A binder for this site faces a mixed chemical problem: it must cover aromatic side chains on a surface of strands and loops while satisfying the charged and polar groups beside them. The target is an aminoacyl-tRNA synthetase from Burkholderiales, and the binder is an 82-residue minibinder.

Target sequence: MRMSDEEYFRSCVSKERHLAQLLGCHNVEEFYENAGSLWDNGRQIPKWTRDWQACGPLIAAYELAITYGQSPSDPNGKAIHIGSTVVHISDHPSKDQALMFAIVKATIAHLEHLKHRKHHQEPQASLSKA

Starting binder: SIIKKLKKIVATILAILRTPIYYLFQARQAVRKSKDKSKGSKELEKTLSILIRPFISIFHYFDQIQNELDKLEREEEARRNQ

Backbone model:
């Protein structure tokens, strides 16, 4: 069953907040919850799930390979595949919104993977050579 | 077209609003970083937070107008292609 429009909107804003935090925005505040206006220390967070001009550059920056396939739960439905990220188009209000959501979700997954790899490498701080 | 001119005007207003918004947030951040927990410092932080909200509200208002102008422009272009 598809989320309500309100639940879907809140999910999108949540993904935008999460991506911003992974990109180093540590003081994200939301103004006007019905508009989902996110700000980090006086700079507006891009609406990555809602604005193609914001979302599109993520594809190039992270070399996202986007493919379309069959939805496993709906033989007449389609899914968007970006690496291990799968988004079912029928769960979204439109194909455009499904694609933007998938791009953001895949970007988050990519950055979390990089963060995990860097975290395992950081215990040897350079201070030991002083 | 007149819609494109109006979009440019709204974009200019949004750009002008970004500067005072940015500096209000920077002022509040500076108060937060000072580690001064006096009553005066806490009142200053609250005052700055109160001041930020009306600027964000005005910014949101014009951002919504920009969205409506984008929609009207798309509708006008669709009508012209009939």
């Amino acid at each position: 069953m598809r989320m309500s429009d309100e639940e879907y909107f809140r999910s999108c804003v949540s993904k935008e907040r999460h991506l911003a935090q992974l990109l180093g925005c540590h003081n994200v505040e939301e103004f006007y919850e019905n508009a989902g206006s996110l700000w980090d220390n006086g700079r507006q967070i891009p609406k990555w799930t809602r604005d193609w001009q914001a979302c599109g550059p993520l594809i190039a920056a992270y070399e996202l390979a986007i493919t379309y396939g069959q939805s496993p739960s709906d033989p007449n439905g389609k899914a968007i595949h970006i690496g291990s990220t799968v988004v079912h188009i029928s769960d979204h209000p439109s194909k455009d919104q499904a694609l933007m959501f998938a791009i953001v979700k895949a970007t988050i997954a990519h950055l979390e993977h990089l963060k995990h790899r860097k975290h395992h490498q950081e215990p040897q701080a350079s201070l030991s050579k002083a | 077209s007149i819609i494109k001119k109006l979009k440019k005007i709204v974009a200019t207003i949004l750009a002008i609003l970004r500067t005072p918004i940015y500096y209000l947030f920077q002022a509040r951040q500076a108060v937060r970083k000072s580690k001064d927990k006096s009553k005066g410092s806490k009142e200053l932080e609250k005052t700055l937070s109160i001041l930020i909200r009306p600027f964000i509200s005005i910014f949101h208002y014009f951002d919504q107008i920009q969205n409506e102008l984008d929609k009207l422009e798309r509708e006008e272009e669709a009508r012209r292609n009939q």

Every structure here is computed, and every statement about binding rests on a prediction of the interface, not on a measurement.

At the start, the binder's first helix meets the target's Glu29, Phe31, Trp39 and the loop from Asn41 to Arg43. Its second helix meets target Phe31, Tyr32, Ala35, Trp39, Gln44 and Lys47. Each variant is made from the incumbent, the best design so far, and compared with it. Mutations carry forward only when the variant takes its place. Residues belong to the binder unless marked as the target's.

## Positions 29 and 67

What follows from asparagine in place of Gln29 and tyrosine in place of Asn67? Predicted affinity rises, and this variant becomes the incumbent. On the first helix, Gln29 only grazes target Asn41, whereas the shorter Asn29 hydrogen-bonds to it. Tyr67, on the second, adds a faint contact with target Arg50. Elsewhere, Arg32 gains a salt bridge to target Glu29 and Asp63 a hydrogen bond to target Gln44, while Arg53 leaves target Phe31. Better polar pairing may explain the gain, though neither mutation is tested alone.

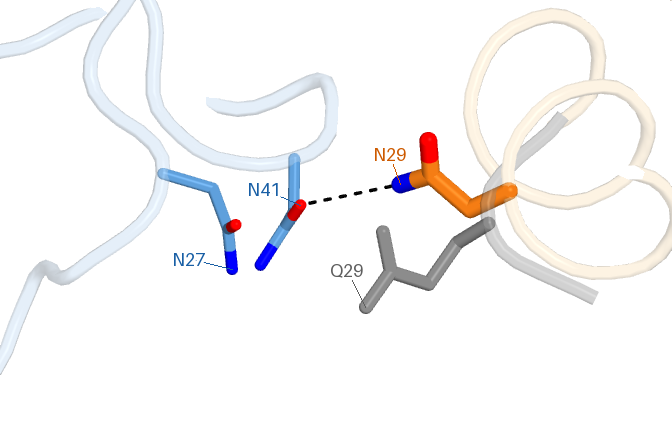
Asparagine in place of Gln29 near target Asn27 and Asn41, with the old side chain gray, the new one orange and target residues blue. In every panel, a dashed line is a polar contact in that particular model; only those that persist from model to model count as bonds in the text.

## Position 63

Does glutamate in place of Asp63 matter? It is expected to help, and it joins the incumbent. Either acid on the second helix hydrogen-bonds to target Gln44 and forms a salt bridge with target Lys47. The extra methylene may let the helix settle more comfortably, since Arg53 now rests against target Phe31 and Tyr32, although Arg32 loses its salt bridge.

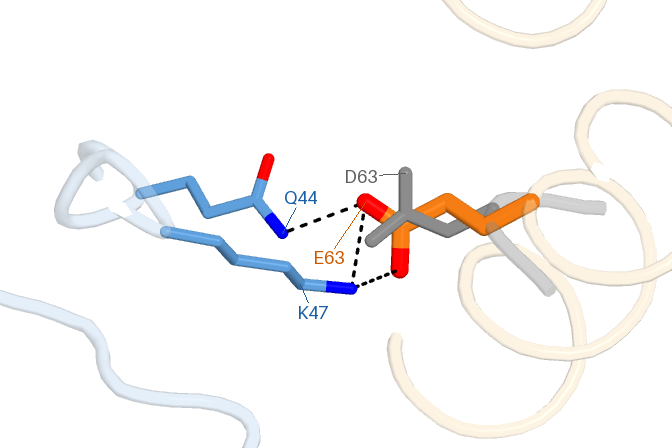
Glutamate in place of Asp63, with target Gln44 and Lys47.

## Positions 56 and 63

How does proline in place of Ile56 fare with aspartate in place of Glu63? The variant comes out far behind in the prediction. Ile56 lies against target Phe31, Tyr32 and Trp39, and proline misses the tyrosine. Returning to aspartate undoes the previous gain, but the size of the drop suggests a further cost from proline, which lacks the backbone hydrogen-bond donor a helix relies on.

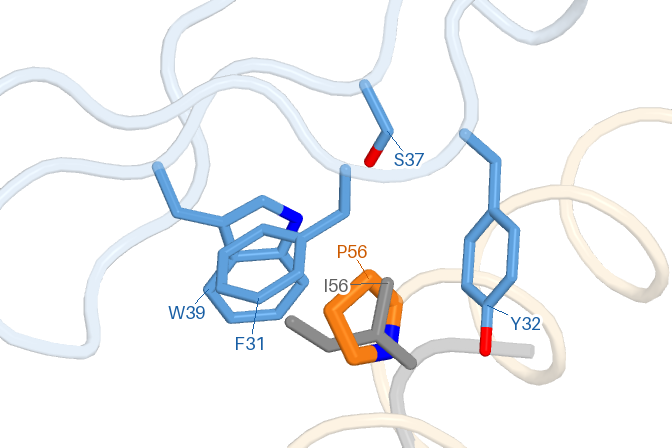
Proline in place of Ile56, with target Phe31, Tyr32, Ser37 and Trp39.

## Positions 22 and 63

What about tryptophan in place of Tyr22, again with aspartate in place of Glu63? Predicted affinity falls. The larger ring on the first helix keeps tyrosine's contact with target Arg43 and adds target Gly42. Aspartate retains its polar partners but could account for the loss alone, so tryptophan's effect is unclear.

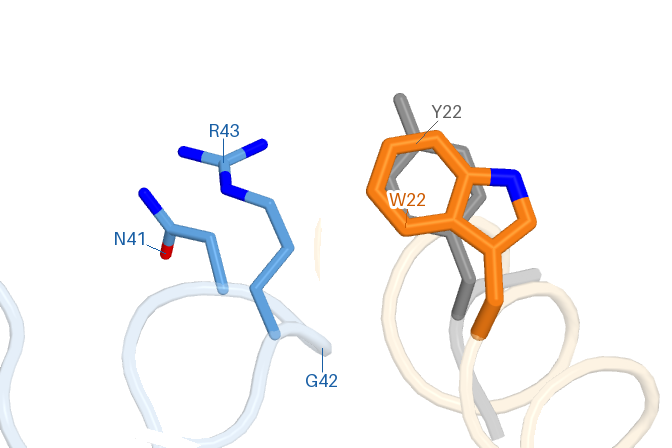
Tryptophan in place of Tyr22, with target Asn41, Gly42 and Arg43.

## Positions 35 and 56

What do proline in place of Lys35 and valine in place of Ile56 do? The calculation disfavors them. Position 35 sits in a loop, with no lasting target contact before or after. Valine reaches the same aromatics as isoleucine, but Arg53 stops packing against target Tyr32. The smaller side chain may fill the space less well, or proline may strain the loop.

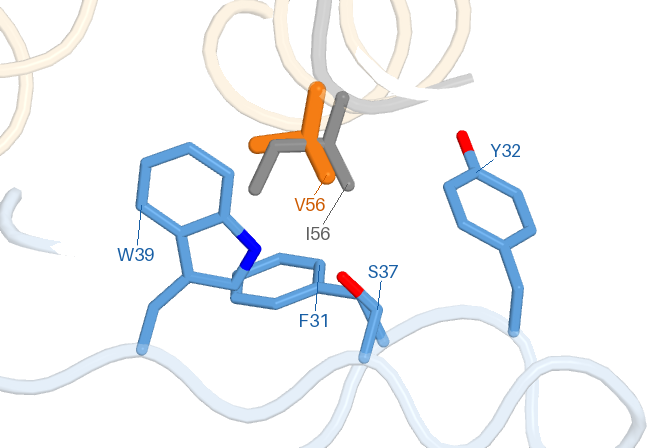
Valine in place of Ile56, with target Phe31, Tyr32, Ser37 and Trp39.

## Positions 25 and 53

How do leucine in place of Phe25 and phenylalanine in place of Arg53 compare with the incumbent? Predicted affinity falls sharply. Phe25, on the first helix, covers target Phe31, Asn41 and Gly42, and leucine loses the asparagine. Phe53 gives up arginine's packing against target Phe31 and Tyr32 and its backbone hydrogen bond to the latter. Both helices shed contacts, so either mutation could be responsible.

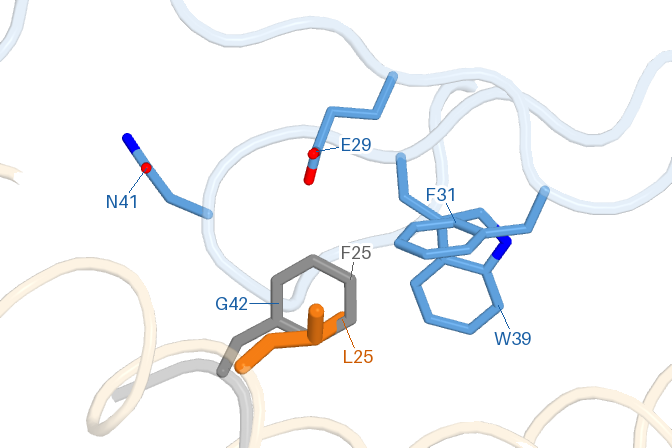
Leucine in place of Phe25, with target Glu29, Phe31, Trp39, Asn41 and Gly42.

## Positions 54 and 57

What happens with lysine in place of Pro54 and glycine in place of Ser57? This variant comes out ahead in the prediction and becomes the incumbent. Position 54 only brushes target Tyr32 either way, and glycine touches that ring less than serine does. Tyr22 gains target Gly42, but the contacts explain little. Removing a proline may relax the second helix, or glycine may make room for the target's ring.

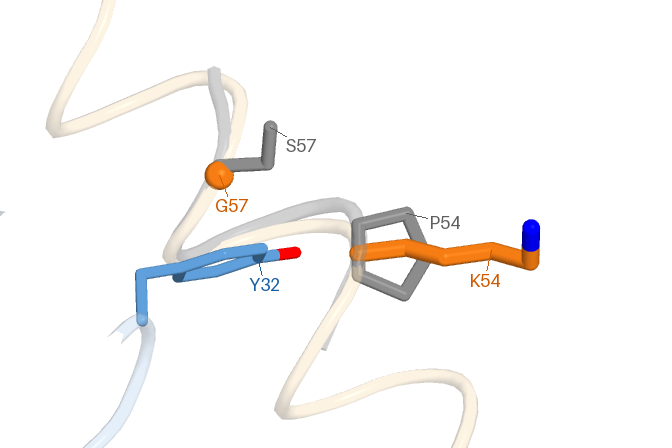
Glycine in place of Ser57 and lysine in place of Pro54, with target Tyr32.

## Positions 25 and 57

What is the effect of asparagine in place of Phe25 with phenylalanine in place of Gly57? The pair is expected to hurt. Asn25 stays against target Asn41 and Gly42 but loses target Phe31, while Phe57 leans on target Tyr32. The new ring contact may fail to repay the lost one, or may itself crowd the interface.

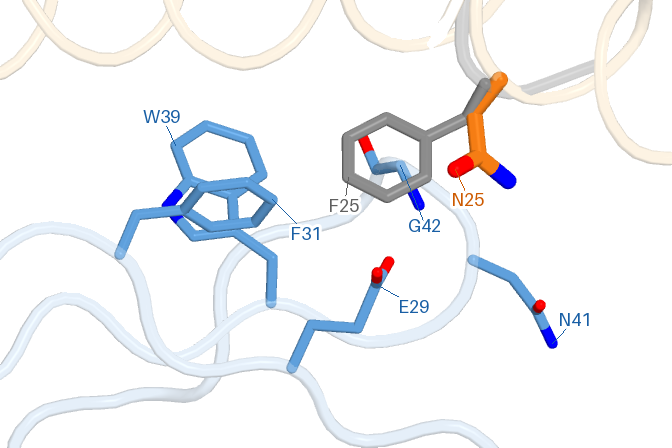
Asparagine in place of Phe25, with target Glu29, Phe31, Trp39, Asn41 and Gly42.

## Positions 18 and 26

Where do glutamine in place of Arg18 and asparagine in place of Gln26 leave the design? Predicted affinity is about the same, so the incumbent stays. The first helix loses hydrogen bonds from Arg18 to target Gln44 and from Gln26 to the backbone of target Asn41. Water may satisfy these groups nearly as well.

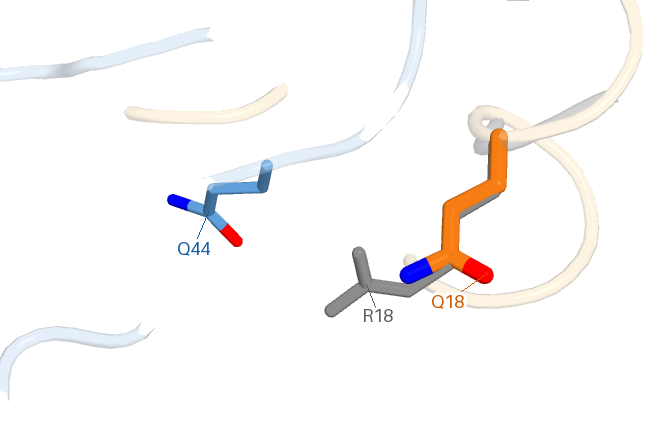
Glutamine in place of Arg18, with target Gln44.

## Positions 25 and 26

And tryptophan in place of Phe25, with asparagine in place of Gln26? The prediction is roughly level. Tryptophan keeps phenylalanine's partners and spreads onto target Glu29, Trp39 and Asp40, and Arg32 regains its salt bridge. The hydrogen bonds from positions 18 and 26 disappear. A larger aromatic seems to fit, though broader contact brings this variant no computed advantage.

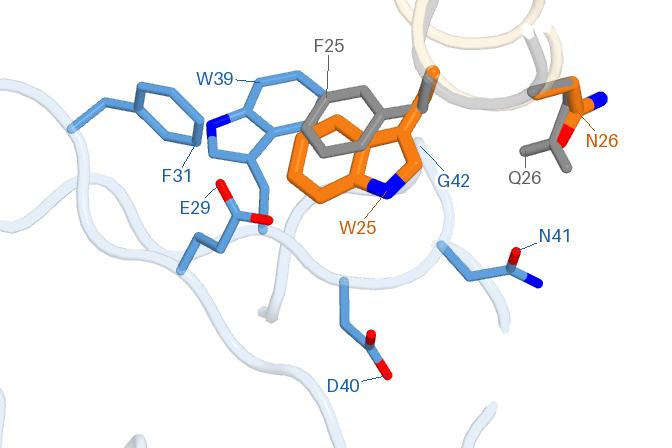
Tryptophan in place of Phe25 and asparagine in place of Gln26, with target Glu29, Phe31 and Trp39 through Gly42.

## Positions 41 and 59

What comes of alanine in place of Ser41 and histidine in place of Phe59? The calculation shows no clear preference. Both lie on the second helix, where position 41 makes no steady contact with the target. Histidine keeps phenylalanine's contact with target Trp39 but not with target Gln44, which also loses its bond from Arg18. A ring against the tryptophan may be enough.

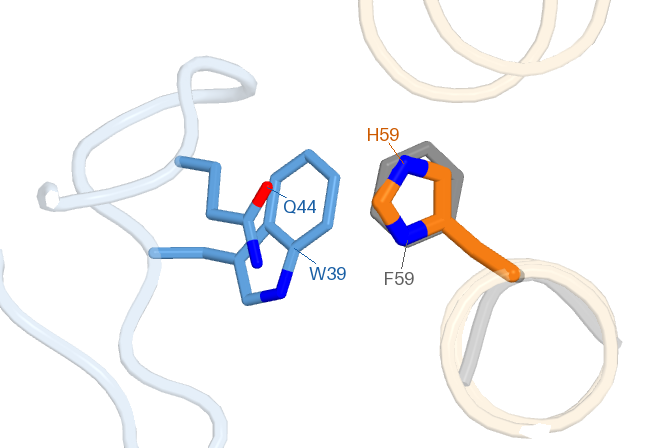
Histidine in place of Phe59, with target Trp39 and Gln44.

## Position 53

How does leucine in place of Arg53 fare? Predicted affinity holds about steady. Leucine loses target Phe31 but preserves both the packing and the backbone hydrogen bond with target Tyr32. The charge therefore appears dispensable. Phenylalanine at this position keeps neither contact, so hydrophobic residues may not be interchangeable here.

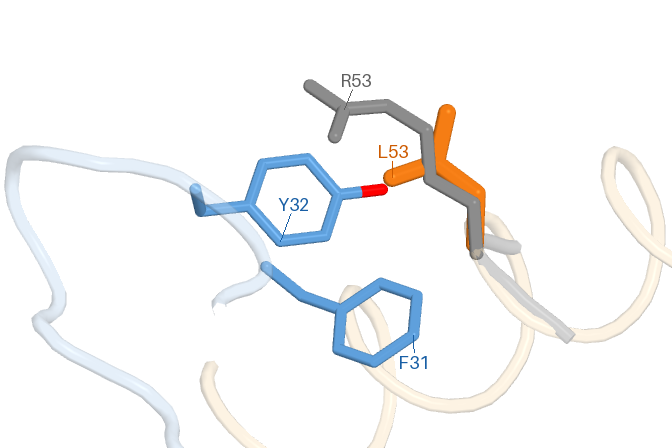
Leucine in place of Arg53, with target Phe31 and Tyr32.

## Position 18

What does glutamine in place of Arg18 do alone? It roughly ties with the incumbent in the prediction. The hydrogen bond to target Gln44 vanishes again, and with no second mutation to mask a cost, that bond appears to contribute little.

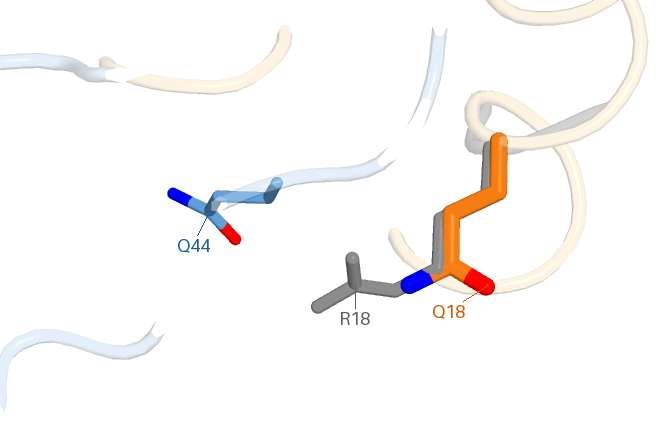
Glutamine in place of Arg18, beside target Gln44.

## Positions 22 and 25

What follows from glutamine in place of Tyr22 and leucine in place of Phe25? They are strongly disfavored by the calculation. Gln22 keeps target Gly42 but loses target Arg43. Leu25 trades target Phe31 and Asn41 for target Trp39, and Gln26 loses its hydrogen bond. Flat rings may cover this strand and loop better, though the two effects cannot be separated.

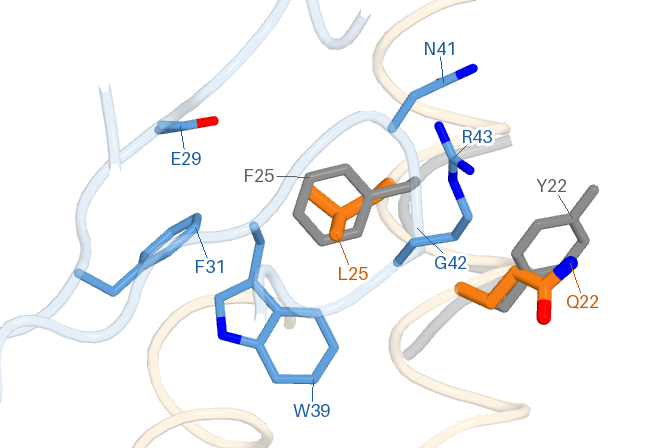
Leucine in place of Phe25 and glutamine in place of Tyr22, with target Glu29, Phe31, Trp39 and Asn41 through Arg43.

## Positions 56 and 60

What about phenylalanine in place of both Ile56 and His60? Predicted affinity falls steeply. Phe56 touches the same aromatics as isoleucine, and Phe60 adds target Tyr32 to histidine's contact with target Ala35. Gly57 gains a backbone hydrogen bond to target Tyr32, while Arg53 leaves target Phe31. These contacts do not explain so large a loss; the bulky rings may crowd the second helix against the target.

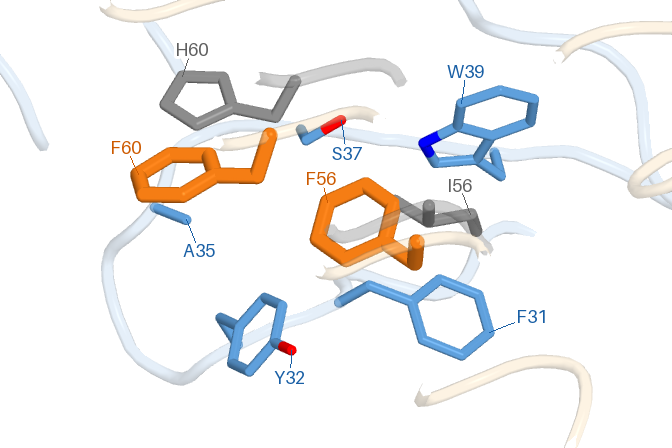
Phenylalanine in place of Ile56 and His60, with target Phe31, Tyr32, Ala35, Ser37 and Trp39.

## Position 52

Does leucine in place of Ile52 make a difference? Computed affinity is essentially unchanged. Both isomers rest on target Phe31 from the second helix, and Phe25 picks up target Trp39. The position of the branch seems unimportant here.

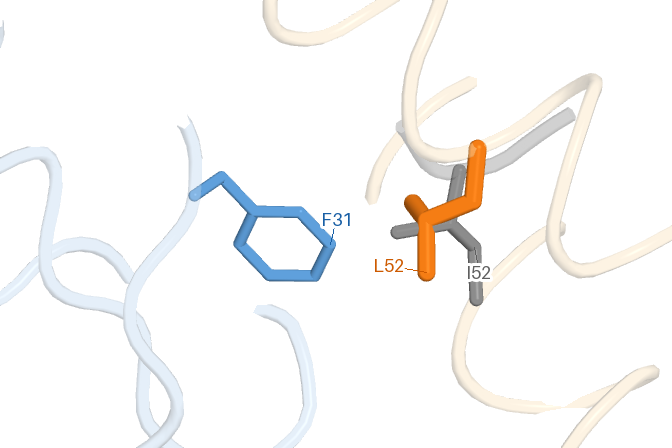
Leucine in place of Ile52, with target Phe31.

## Positions 22 and 25 again

How do isoleucine in place of Tyr22 and lysine in place of Phe25 fare? They come out far behind in the prediction. The original rings cover target Phe31 and Asn41 through Arg43, but the variant cannot be placed reliably, so its contacts are unknown. Removing both rings and bringing a charge toward an aromatic surface is a plausible cause.

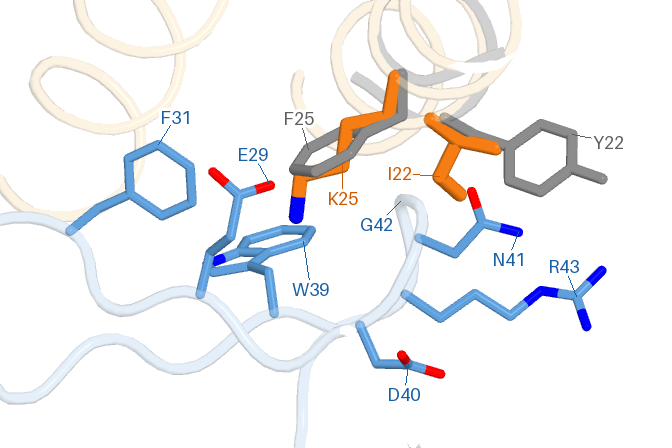
Lysine in place of Phe25 and isoleucine in place of Tyr22, laid onto the incumbent's pose, with target Glu29, Phe31 and Trp39 through Arg43.

## What the target wants

The best design overall is the variant that introduces Lys54 and Gly57, inheriting Asn29, Glu63 and Tyr67. Its predicted affinity is far above that of the start, and its interface is modelled with confidence.

Final binder: SIIKKLKKIVATILAILRTPIYYLFQARNAVRKSKDKSKGSKELEKTLSILIRKFIGIFHYFEQIQYELDKLEREEEARRNQ

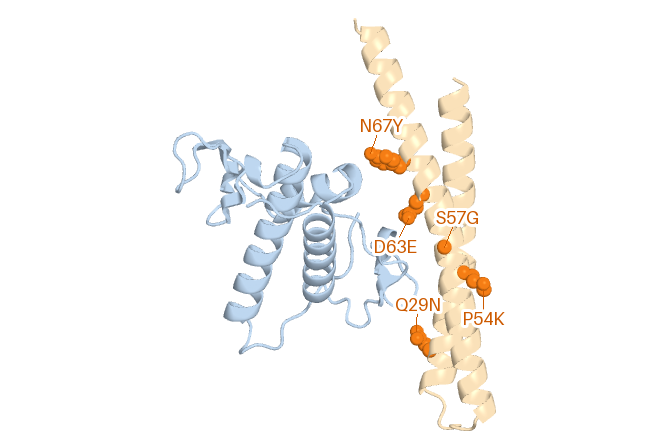
The whole final complex, with the target pale blue, the binder pale orange and side chains that differ from the start as orange spheres.

The predictions favor a close-fitting cover over target Phe31, Tyr32 and Trp39. On the first helix, that means an aromatic at 25, phenylalanine or tryptophan, with Ile21 on target Trp39 and Tyr22 against the neighboring loop. On the second, they favor isoleucine at 56, with His60 nearby and the pairing of Lys54 with Gly57. Around this core, they prefer glutamate to aspartate at 63, facing target Gln44 and Lys47, and favor Asn29, facing target Asn41, together with Tyr67. Arg28 supplies a salt bridge to target Glu29, though its worth is untested.

The calculation tolerates glutamine at 18, asparagine at 26, leucine at 52 or 53, and histidine at 59. It disfavors variants with a nonaromatic residue at 25, especially when the ring at 22 also goes, and those with proline, valine or phenylalanine at 56. These warnings all come from paired mutations, so they rest on a recurring pattern and not on isolated effects.